# A nanobody against the helical face of FliT

A cysteine lies on the surface of a helix in the flagellar protein FliT from Clostridium, surrounded by charged side chains and close to a phenylalanine from another helix. This mixed patch was the site for a 112-residue nanobody. All structures and binding outcomes described here came from computational prediction, and none was measured.

Target sequence: MKLDLERDMENLRDVTCELIDKLQKNDYDALENLMDERQKLLDNLEKLHCTKERYRDAIDQFQVITFQQKLSKIMAEKKHKLREKIDDISRRKSLTKGYNKHIGASIFSKKI

Starting nanobody: EVQLVESGGGLVQAGGSLRLSCVASGIISSSNLMAWYRQPPGNERDWVATILRRVTVYADSVKGRFTVSRDNAKNTLYLQMNSLEPEDTATYYCWDEKRDIWGQGTLVTVSS

Co-folded model of the target and the binder:
Amino acid sequence: MKLDLERDMENLRDVTCELIDKLQKNDYDALENLMDERQKLLDNLEKLHCTKERYRDAIDQFQVITFQQKLSKIMAEKKHKLREKIDDISRRKSLTKGYNKHIGASIFSKKI
Amino acid sequence: EVQLVESGGGLVQAGGSLRLSCVASGIISSSNLMAWYRQPPGNERDWVATILRRVTVYADSVKGRFTVSRDNAKNTLYLQMNSLEPEDTATYYCWDEKRDIWGQGTLVTVSS
Repeated sequence: MKLDLERDMENLRDVTCELIDKLQKNDYDALENLMDERQKLLDNLEKLHCTKERYRDAIDQFQVITFQQKLSKIMAEKKHKLREKIDDISRRKSLTKGYNKHIGASIFSKKI
Repeated sequence: EVQLVESGGGLVQAGGSLRLSCVASGIISSSNLMAWYRQPPGNERDWVATILRRVTVYADSVKGRFTVSRDNAKNTLYLQMNSLEPEDTATYYCWDEKRDIWGQGTLVTVSS
């Protein structure tokens, strides 16, 4: 069986990459669905009881931080075009509250 | 078994340009993460750039000077290197994440 951690980290990276690609093309049609899928992956990763070393190794293997940083930059750059969509998604799923914890150090060691 | 072969390295003056190629002996797809790494003489292998789908990400030291791209029809990954500096001197490797395989490398030497 493929390990749940590595599978979910790879899927998280892939969904993050697809979000970046759609935003670069100004294609917002799938934005809500991709953000929902991304949030489910983050929720699953939070529920796993793995060592901090395993989390760090998977993040490095799949370059999760690198793609997250690019997503954050492009969202900031497109802010007023995205404001209504981001606010709506955040309200429905409470994405802003949980999103910052998942992206920050709460899942990972201080030095990733 | 798929193999990666880098080419295009050589000696170049500071400020010059080089284009590296990495040819795969098998099919690579846009969903396949490919990356360039480099190993400066006497140092560890450092990440340079990654491409997944149409998304590219770069190490801070090369951002704005290097461009990664690929031609899936030719099973080839490229690294365009502009404004080269002596600090860019290294053996450059391509990496296929899905297969976890590396090329044998191509040496780039930048003289001052």

Residues are numbered sequentially along each chain, without an antibody numbering scheme. At the start, the nanobody's CDR2 loop laid Leu52 and Val55 against FliT Cys17 and Phe67, while its Thr50 hydrogen-bonded to FliT Gln63. From CDR1 and CDR3, Leu33 and Glu97 met FliT Arg13. Each design made one or more replacements in the template, meaning the best nanobody so far.

## CDR3 and the centre of CDR2

Engineered into the starting nanobody, Asp100Lys was predicted to tighten binding. Neither side chain made a lasting contact with FliT, so the contacts did not explain the gain from this charge reversal in CDR3. Lys100 was carried forward.

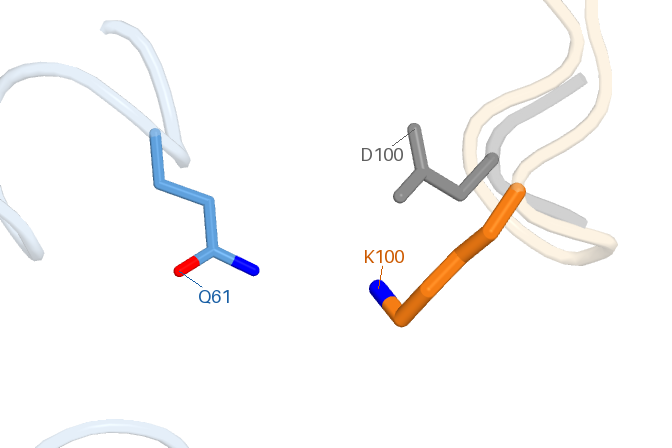
Asp100Lys near FliT Gln61, with the old side chain in gray, the new one in orange and target residues in blue. In every panel, a dashed line is a polar contact in that particular model; only those that persist from model to model count as bonds in the text.

The Leu52Lys design was modelled as about as good a binder as the template. Leucine had rested against FliT Arg13, Cys17 and Phe67. In a shifted pose, lysine formed a salt bridge with FliT Asp14 but lay near the like charge of Arg13, and the nanobody's Thr50 lost its hydrogen bond. Gains and losses apparently cancelled, and the template stayed unchanged.

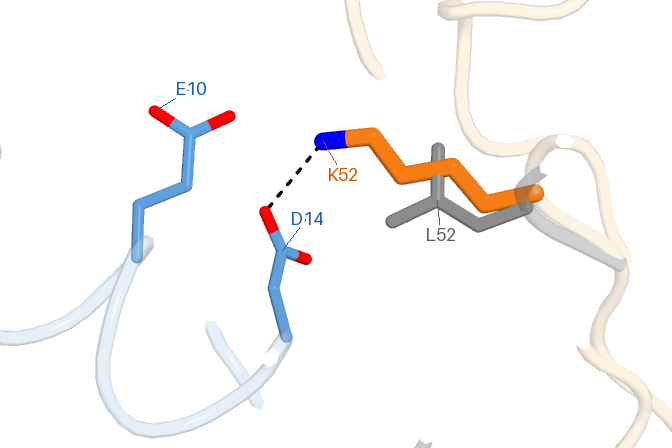
Leu52Lys with FliT Glu10 and Asp14, the old binder laid onto the new pose.

With Leu52Tyr and Glu97Gln made together, binding was expected to be better. Tyrosine kept the leucine's contacts and added a hydrogen bond to FliT Asp14, which also gained a salt bridge from the nanobody's Arg53. A ring tipped with a hydroxyl plausibly suited this boundary between nonpolar and charged surface. Gln97 gave up the salt bridge to FliT Arg13, escaped the like charge of FliT Glu10 and settled against FliT Phe62. Their separate shares were unknown, and both replacements entered the template.

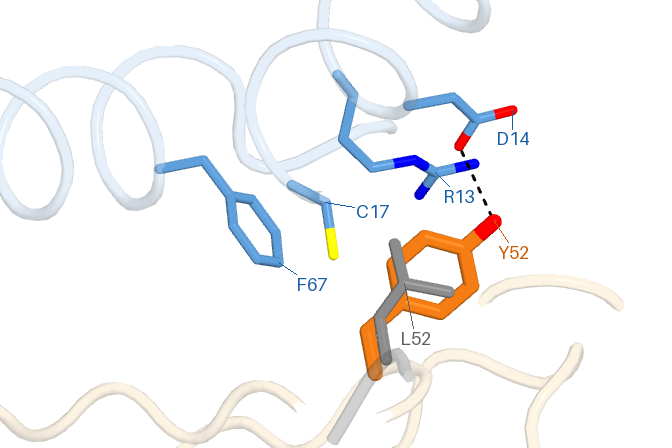
Leu52Tyr with FliT Arg13, Asp14, Cys17 and Phe67.

## CDR2 and its flanking loops

Introduced together, Thr50Ile, Arg54Leu and Val57Thr loosened predicted binding greatly. Ile50 could not make the threonine's hydrogen bond to FliT Gln63, and Leu54 lost the arginine's salt bridges to FliT Glu18 and Asp21. Thr57 only grazed FliT Thr66 and Lys70, whereas valine had sat firmly against them and Phe67. Any of these losses could have contributed, and the design was dropped.

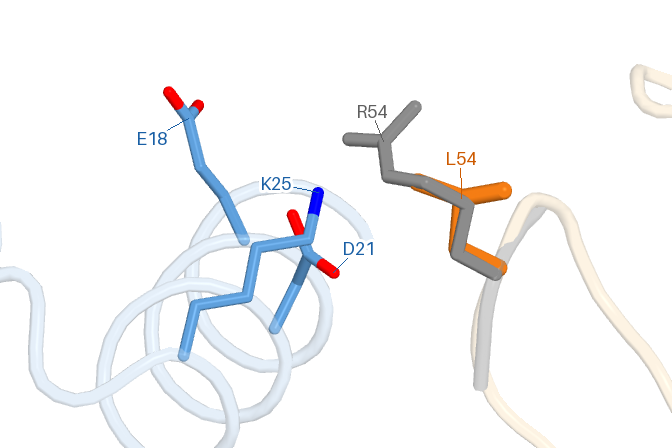
Arg54Leu with FliT Glu18, Asp21 and Lys25.

The design combining Tyr52Leu, Gln97Asn and Lys100Asp was computed to be a far worse binder than the template. It undid two earlier replacements, and both Leu52 and its neighbour Arg53 were left without bonds to FliT Asp14. Asn97 hydrogen-bonded to FliT Arg13 and the Gln61 backbone, evidently without making up the difference.

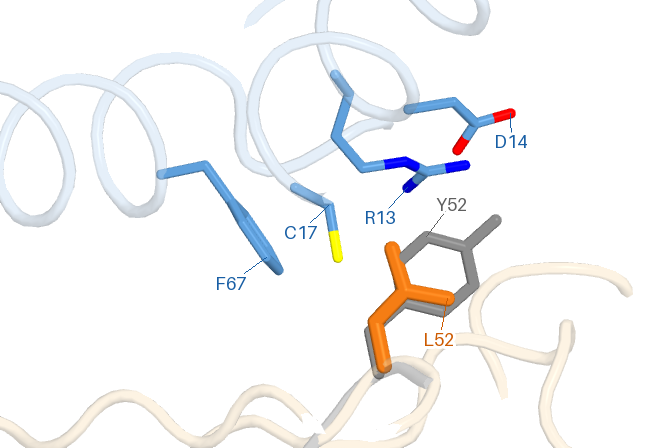
Tyr52Leu with FliT Arg13, Asp14, Cys17 and Phe67.

When Leu33Gln, Arg54Ile and Lys100Val were made, binding was likely to be much poorer. The nanobody adopted a different pose, with Gln33 against FliT Leu42, Ile54 against FliT Lys52 and Tyr55, and Val100 against FliT Met35 and Met75. Because the whole interface moved, the result said little about any one replacement at the original site.

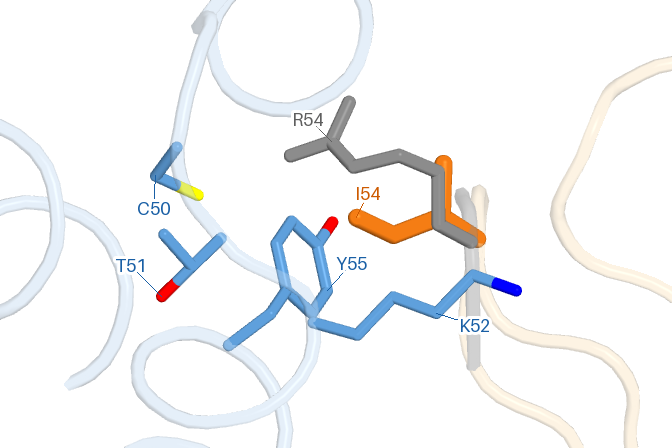
Arg54Ile with FliT Cys50, Thr51, Lys52 and Tyr55, the old binder laid onto the new pose.

Placed alone in the template, Tyr52Gln sharply weakened modelled binding. Glutamine hydrogen-bonded to FliT Arg13 and Asp14 and still reached Cys17 and Phe67. However, the nanobody lost the Arg53 salt bridge and a hydrogen bond from framework Tyr37 to FliT Gln63. The rigid ring may have positioned the binder in a way that a flexible amide could not.

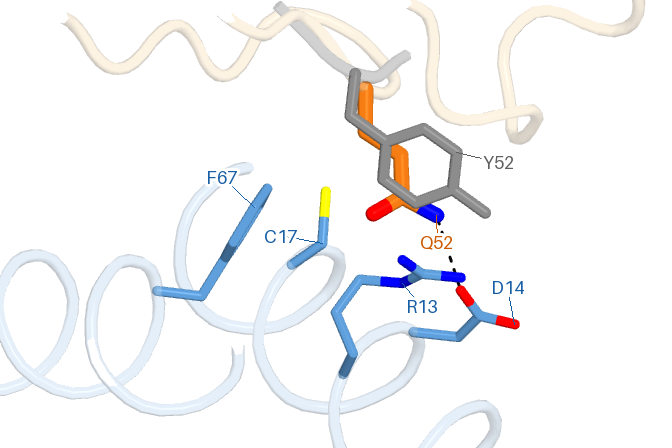
Tyr52Gln with FliT Arg13, Asp14, Cys17 and Phe67.

## The CDR2 turn and the strand beyond it

The Thr56Glu design was predicted to bind about as well as the template, which was retained. Threonine had hydrogen-bonded to FliT Lys70 through the backbone, while glutamate only brushed that residue and formed no salt bridge. The side chain here seemed to matter little.

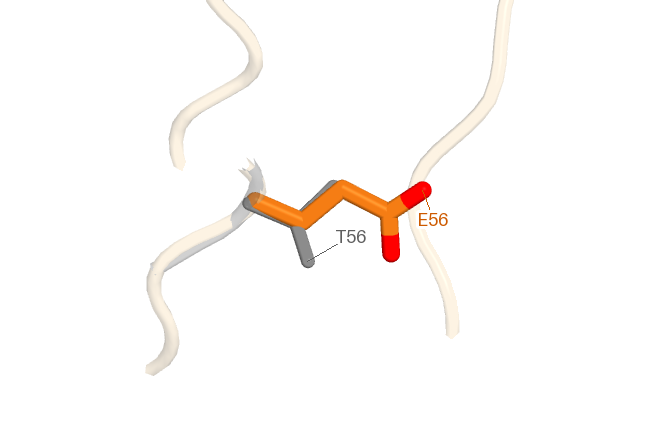
Thr56Glu, with no target residue close enough to be drawn.

With Arg53Lys and Trp95Leu, binding was expected to be poorer. Lysine kept the positive charge but lost the salt bridge to FliT Asp14, perhaps lacking the reach of arginine's broad guanidinium group. The smaller Leu95 also lost the tryptophan's contact with FliT Gln63, so neither replacement could be blamed alone.

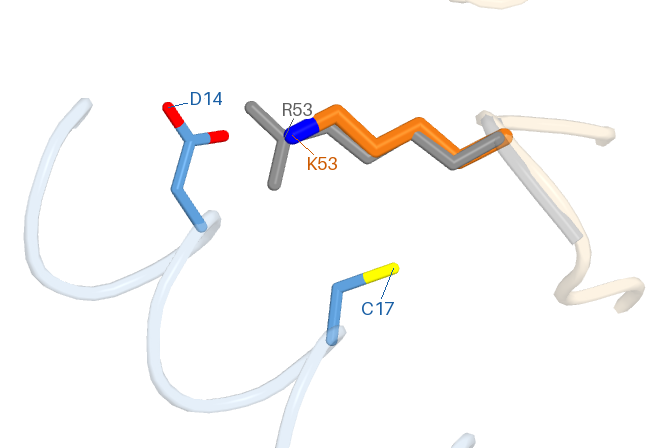
Arg53Lys with FliT Asp14 and Cys17.

Engineered into the template by itself, Arg53Asn loosened predicted binding. The short, neutral side chain no longer engaged FliT, whereas arginine had lain along its Cys17 and paired with its Asp14. This single replacement gave direct evidence that Arg53 contributed.

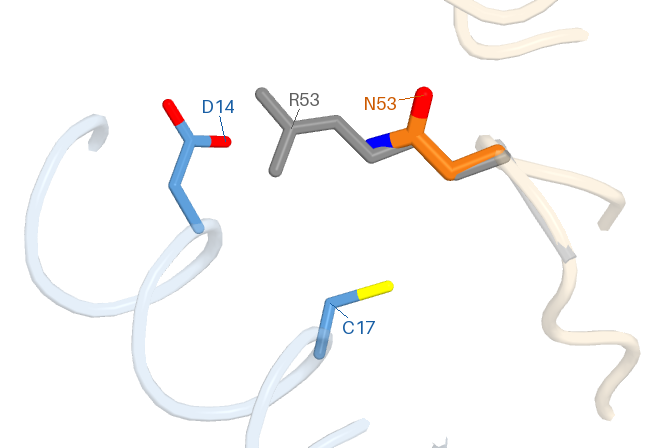
Arg53Asn with FliT Asp14 and Cys17.

The design carrying Thr56Ser, Val57Gly and Gln97Arg was modelled as a far worse binder. It could not be placed reliably on the target, so its contacts were unknown. Glycine removed the side chain that had covered FliT Thr66, Phe67 and Lys70, and Arg97 may have been repelled by FliT Arg13.

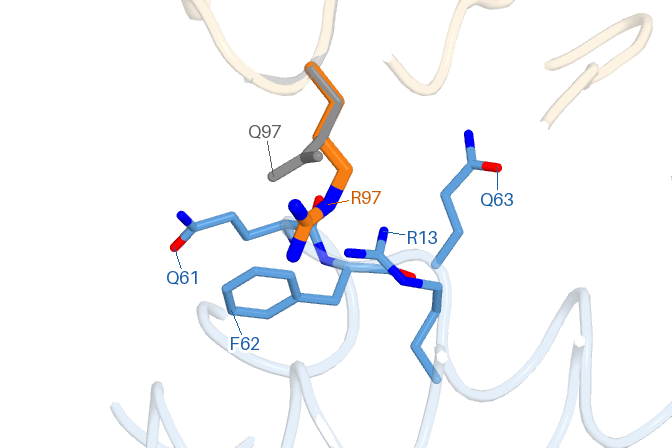
Gln97Arg laid onto the earlier design's pose, with FliT Arg13, Gln61, Phe62 and Gln63.

## Around FliT Arg13, Asp14 and Gln63

When Leu33Ile and Tyr52Phe were combined, binding was likely to be poorer. Phe52 kept the ring against FliT Arg13, Cys17 and Phe67 but had no hydroxyl for Asp14. Ile33 moved from FliT Arg13 toward Phe62 and Gln63. The result was consistent with a useful hydroxyl, although it did not isolate one.

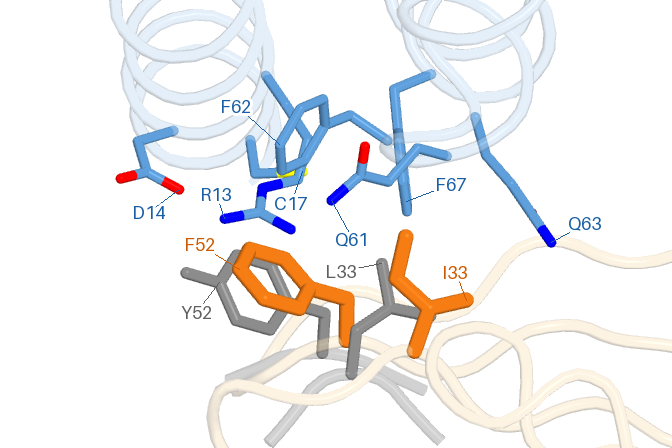
Tyr52Phe and Leu33Ile with FliT Arg13, Asp14, Cys17, Gln61, Phe62, Gln63 and Phe67.

Introduced as a pair, Thr50Phe and Tyr52Asp greatly weakened computed binding, and no dependable pose emerged. A bulky ring probably crowded the space where threonine had bonded to FliT Gln63. Asp52, meanwhile, would have brought a negative charge toward FliT Asp14.

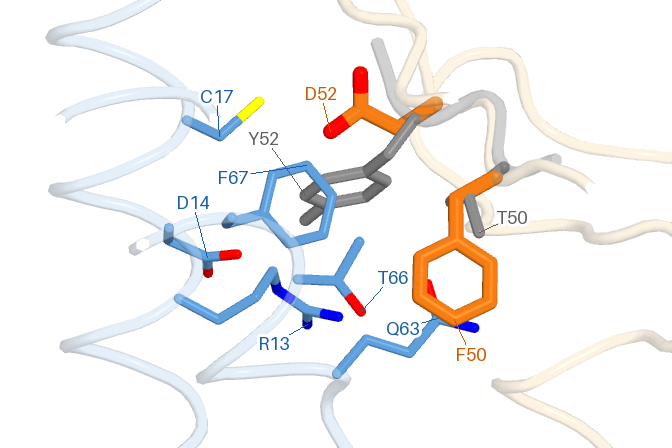
Tyr52Asp and Thr50Phe laid onto the earlier design's pose, with FliT Arg13, Asp14, Cys17, Gln63, Thr66 and Phe67.

The Tyr52Trp design was predicted to be a far worse binder than the template. Tryptophan touched the same FliT residues as tyrosine and even hydrogen-bonded to Asp14, so its own contacts did not explain the fall. Elsewhere, the nanobody's Leu33 left FliT Arg13, and its Tyr37 and Arg53 lost their polar bonds. The larger ring may have displaced these neighbours.

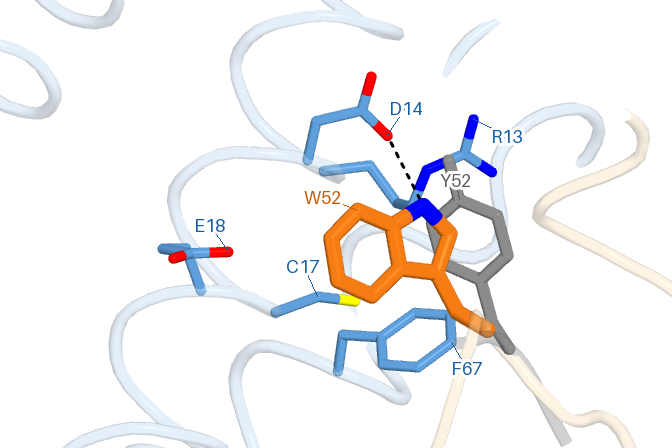
Tyr52Trp with FliT Arg13, Asp14, Cys17, Glu18 and Phe67.

With Arg54Gly and Val57Ala, binding was expected to be poorer. Gly54 gave up the salt bridges to FliT Glu18 and Asp21, and Ala57 no longer reached FliT Phe67. New hydrogen bonds from the nanobody's Tyr52 and Gln97 to FliT Arg13 apparently did not compensate for the two shortened residues.

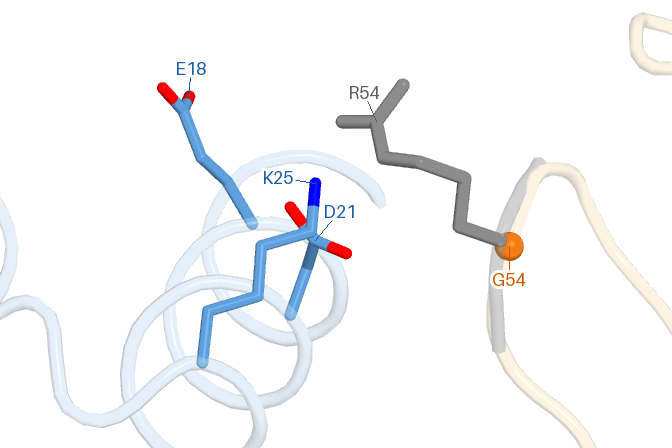
Arg54Gly with FliT Glu18, Asp21 and Lys25.

Engineered into the template, Leu33Ser and Trp95Gln loosened modelled binding. Ser33 hydrogen-bonded to FliT Arg13 but lost the leucine's contact with Phe67, and Gln95 fell away from FliT Gln63. The nanobody's Tyr52 also lost its bond to FliT Asp14, suggesting that the smaller side chains had unsettled the centre of the interface.

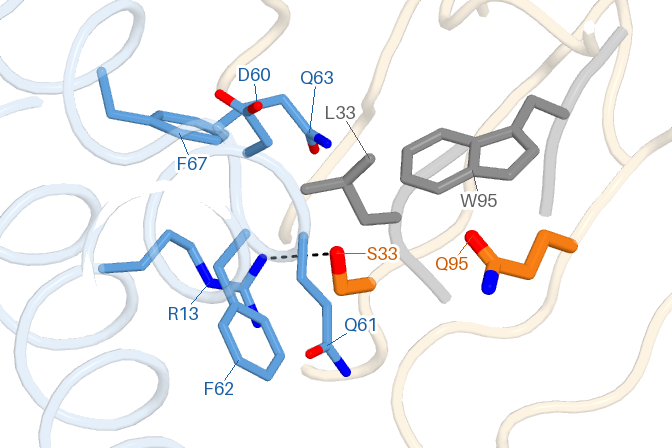
Leu33Ser and Trp95Gln with FliT Arg13, Asp60, Gln61, Phe62, Gln63 and Phe67.

The design with Thr50Ser and Arg53Asn was computed to be a worse binder. Serine preserved the hydrogen bond to FliT Gln63 but lacked the threonine's nonpolar contacts with that residue and Phe67. Asn53 again made no lasting contact. Since Arg53Asn had been unfavourable alone, the cost of the serine remained uncertain.

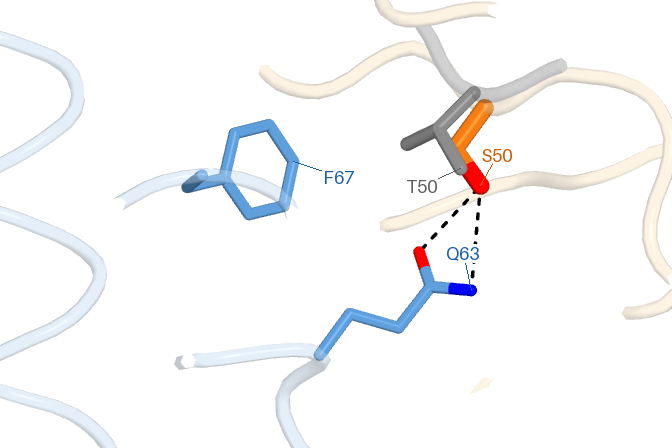
Thr50Ser with FliT Gln63 and Phe67.

When Ser31Asn, Leu33Gln and Thr56Glu were made, binding was likely to be better. In place of the leucine's nonpolar contacts, Gln33 hydrogen-bonded to FliT Arg13, Gln63 and the Gln61 backbone while resting against Phe62. The nanobody's Tyr52 and Gln97 gained hydrogen bonds to FliT Arg13 and Gln61 respectively, although Tyr52 left FliT Phe67 and Tyr37 lost its bond. Asn31 stayed clear of the target, and Glu56 kept the backbone bond to FliT Lys70. Gln33 was thus a plausible source of the gain, but it was never tested alone and had also been present in the design that changed pose. All three replacements were kept.

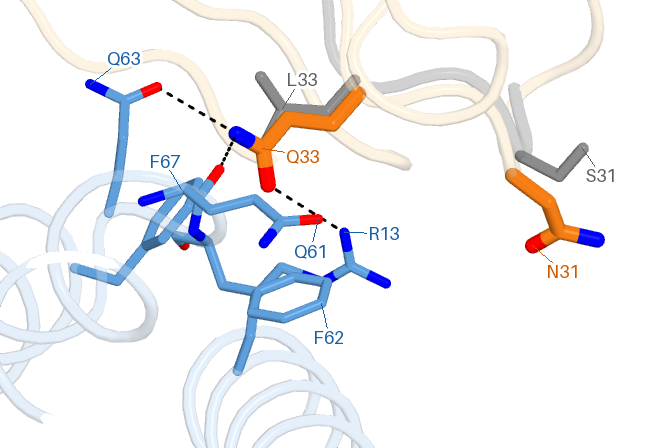
Leu33Gln and Ser31Asn with FliT Arg13, Gln61, Phe62, Gln63 and Phe67.

## The assembled interface

That last design was the best overall, with a confidently modelled interface and far better predicted binding than the start. It carried Ser31Asn, Leu33Gln, Leu52Tyr, Thr56Glu, Glu97Gln and Asp100Lys.

Final nanobody: EVQLVESGGGLVQAGGSLRLSCVASGIISSNNQMAWYRQPPGNERDWVATIYRRVEVYADSVKGRFTVSRDNAKNTLYLQMNSLEPEDTATYYCWDQKRKIWGQGTLVTVSS

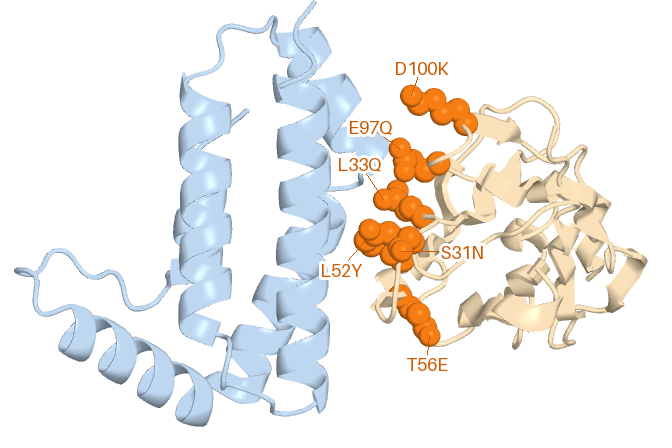
The final complex, with FliT in pale blue, the nanobody in pale orange and side chains that differ from the start as orange spheres.

## What FliT asks of a binder

The predictions favoured an interface carried by CDR2. Binder position 52 was best served by tyrosine, with its ring against FliT Arg13 and Cys17 and its hydroxyl available to Asp14. Arginine was preferred at 53, also facing Asp14. The best design kept valines at 55 and 57 over FliT Phe67, Arg54 opposite FliT Asp21, and the small Thr50 and aromatic Trp95 near FliT Gln63, although none of these was varied alone. Glutamines at 33 and 97 suited the polar edge around FliT Arg13 and Gln61. Lysine was favoured over aspartate at 100 for no evident structural reason, and position 56 accepted threonine or glutamate.

The predictions argued most directly against glutamine or tryptophan at 52 and asparagine at 53. On the weaker evidence of combined replacements, they also discouraged bulk at 50, an acid at 52, loss of the charge at 54, a smaller or polar residue at 57, and removal of Trp95. Added hydrogen bonds alone did not ensure better predicted binding, which seemed to depend on side chains that also left their neighbours well placed.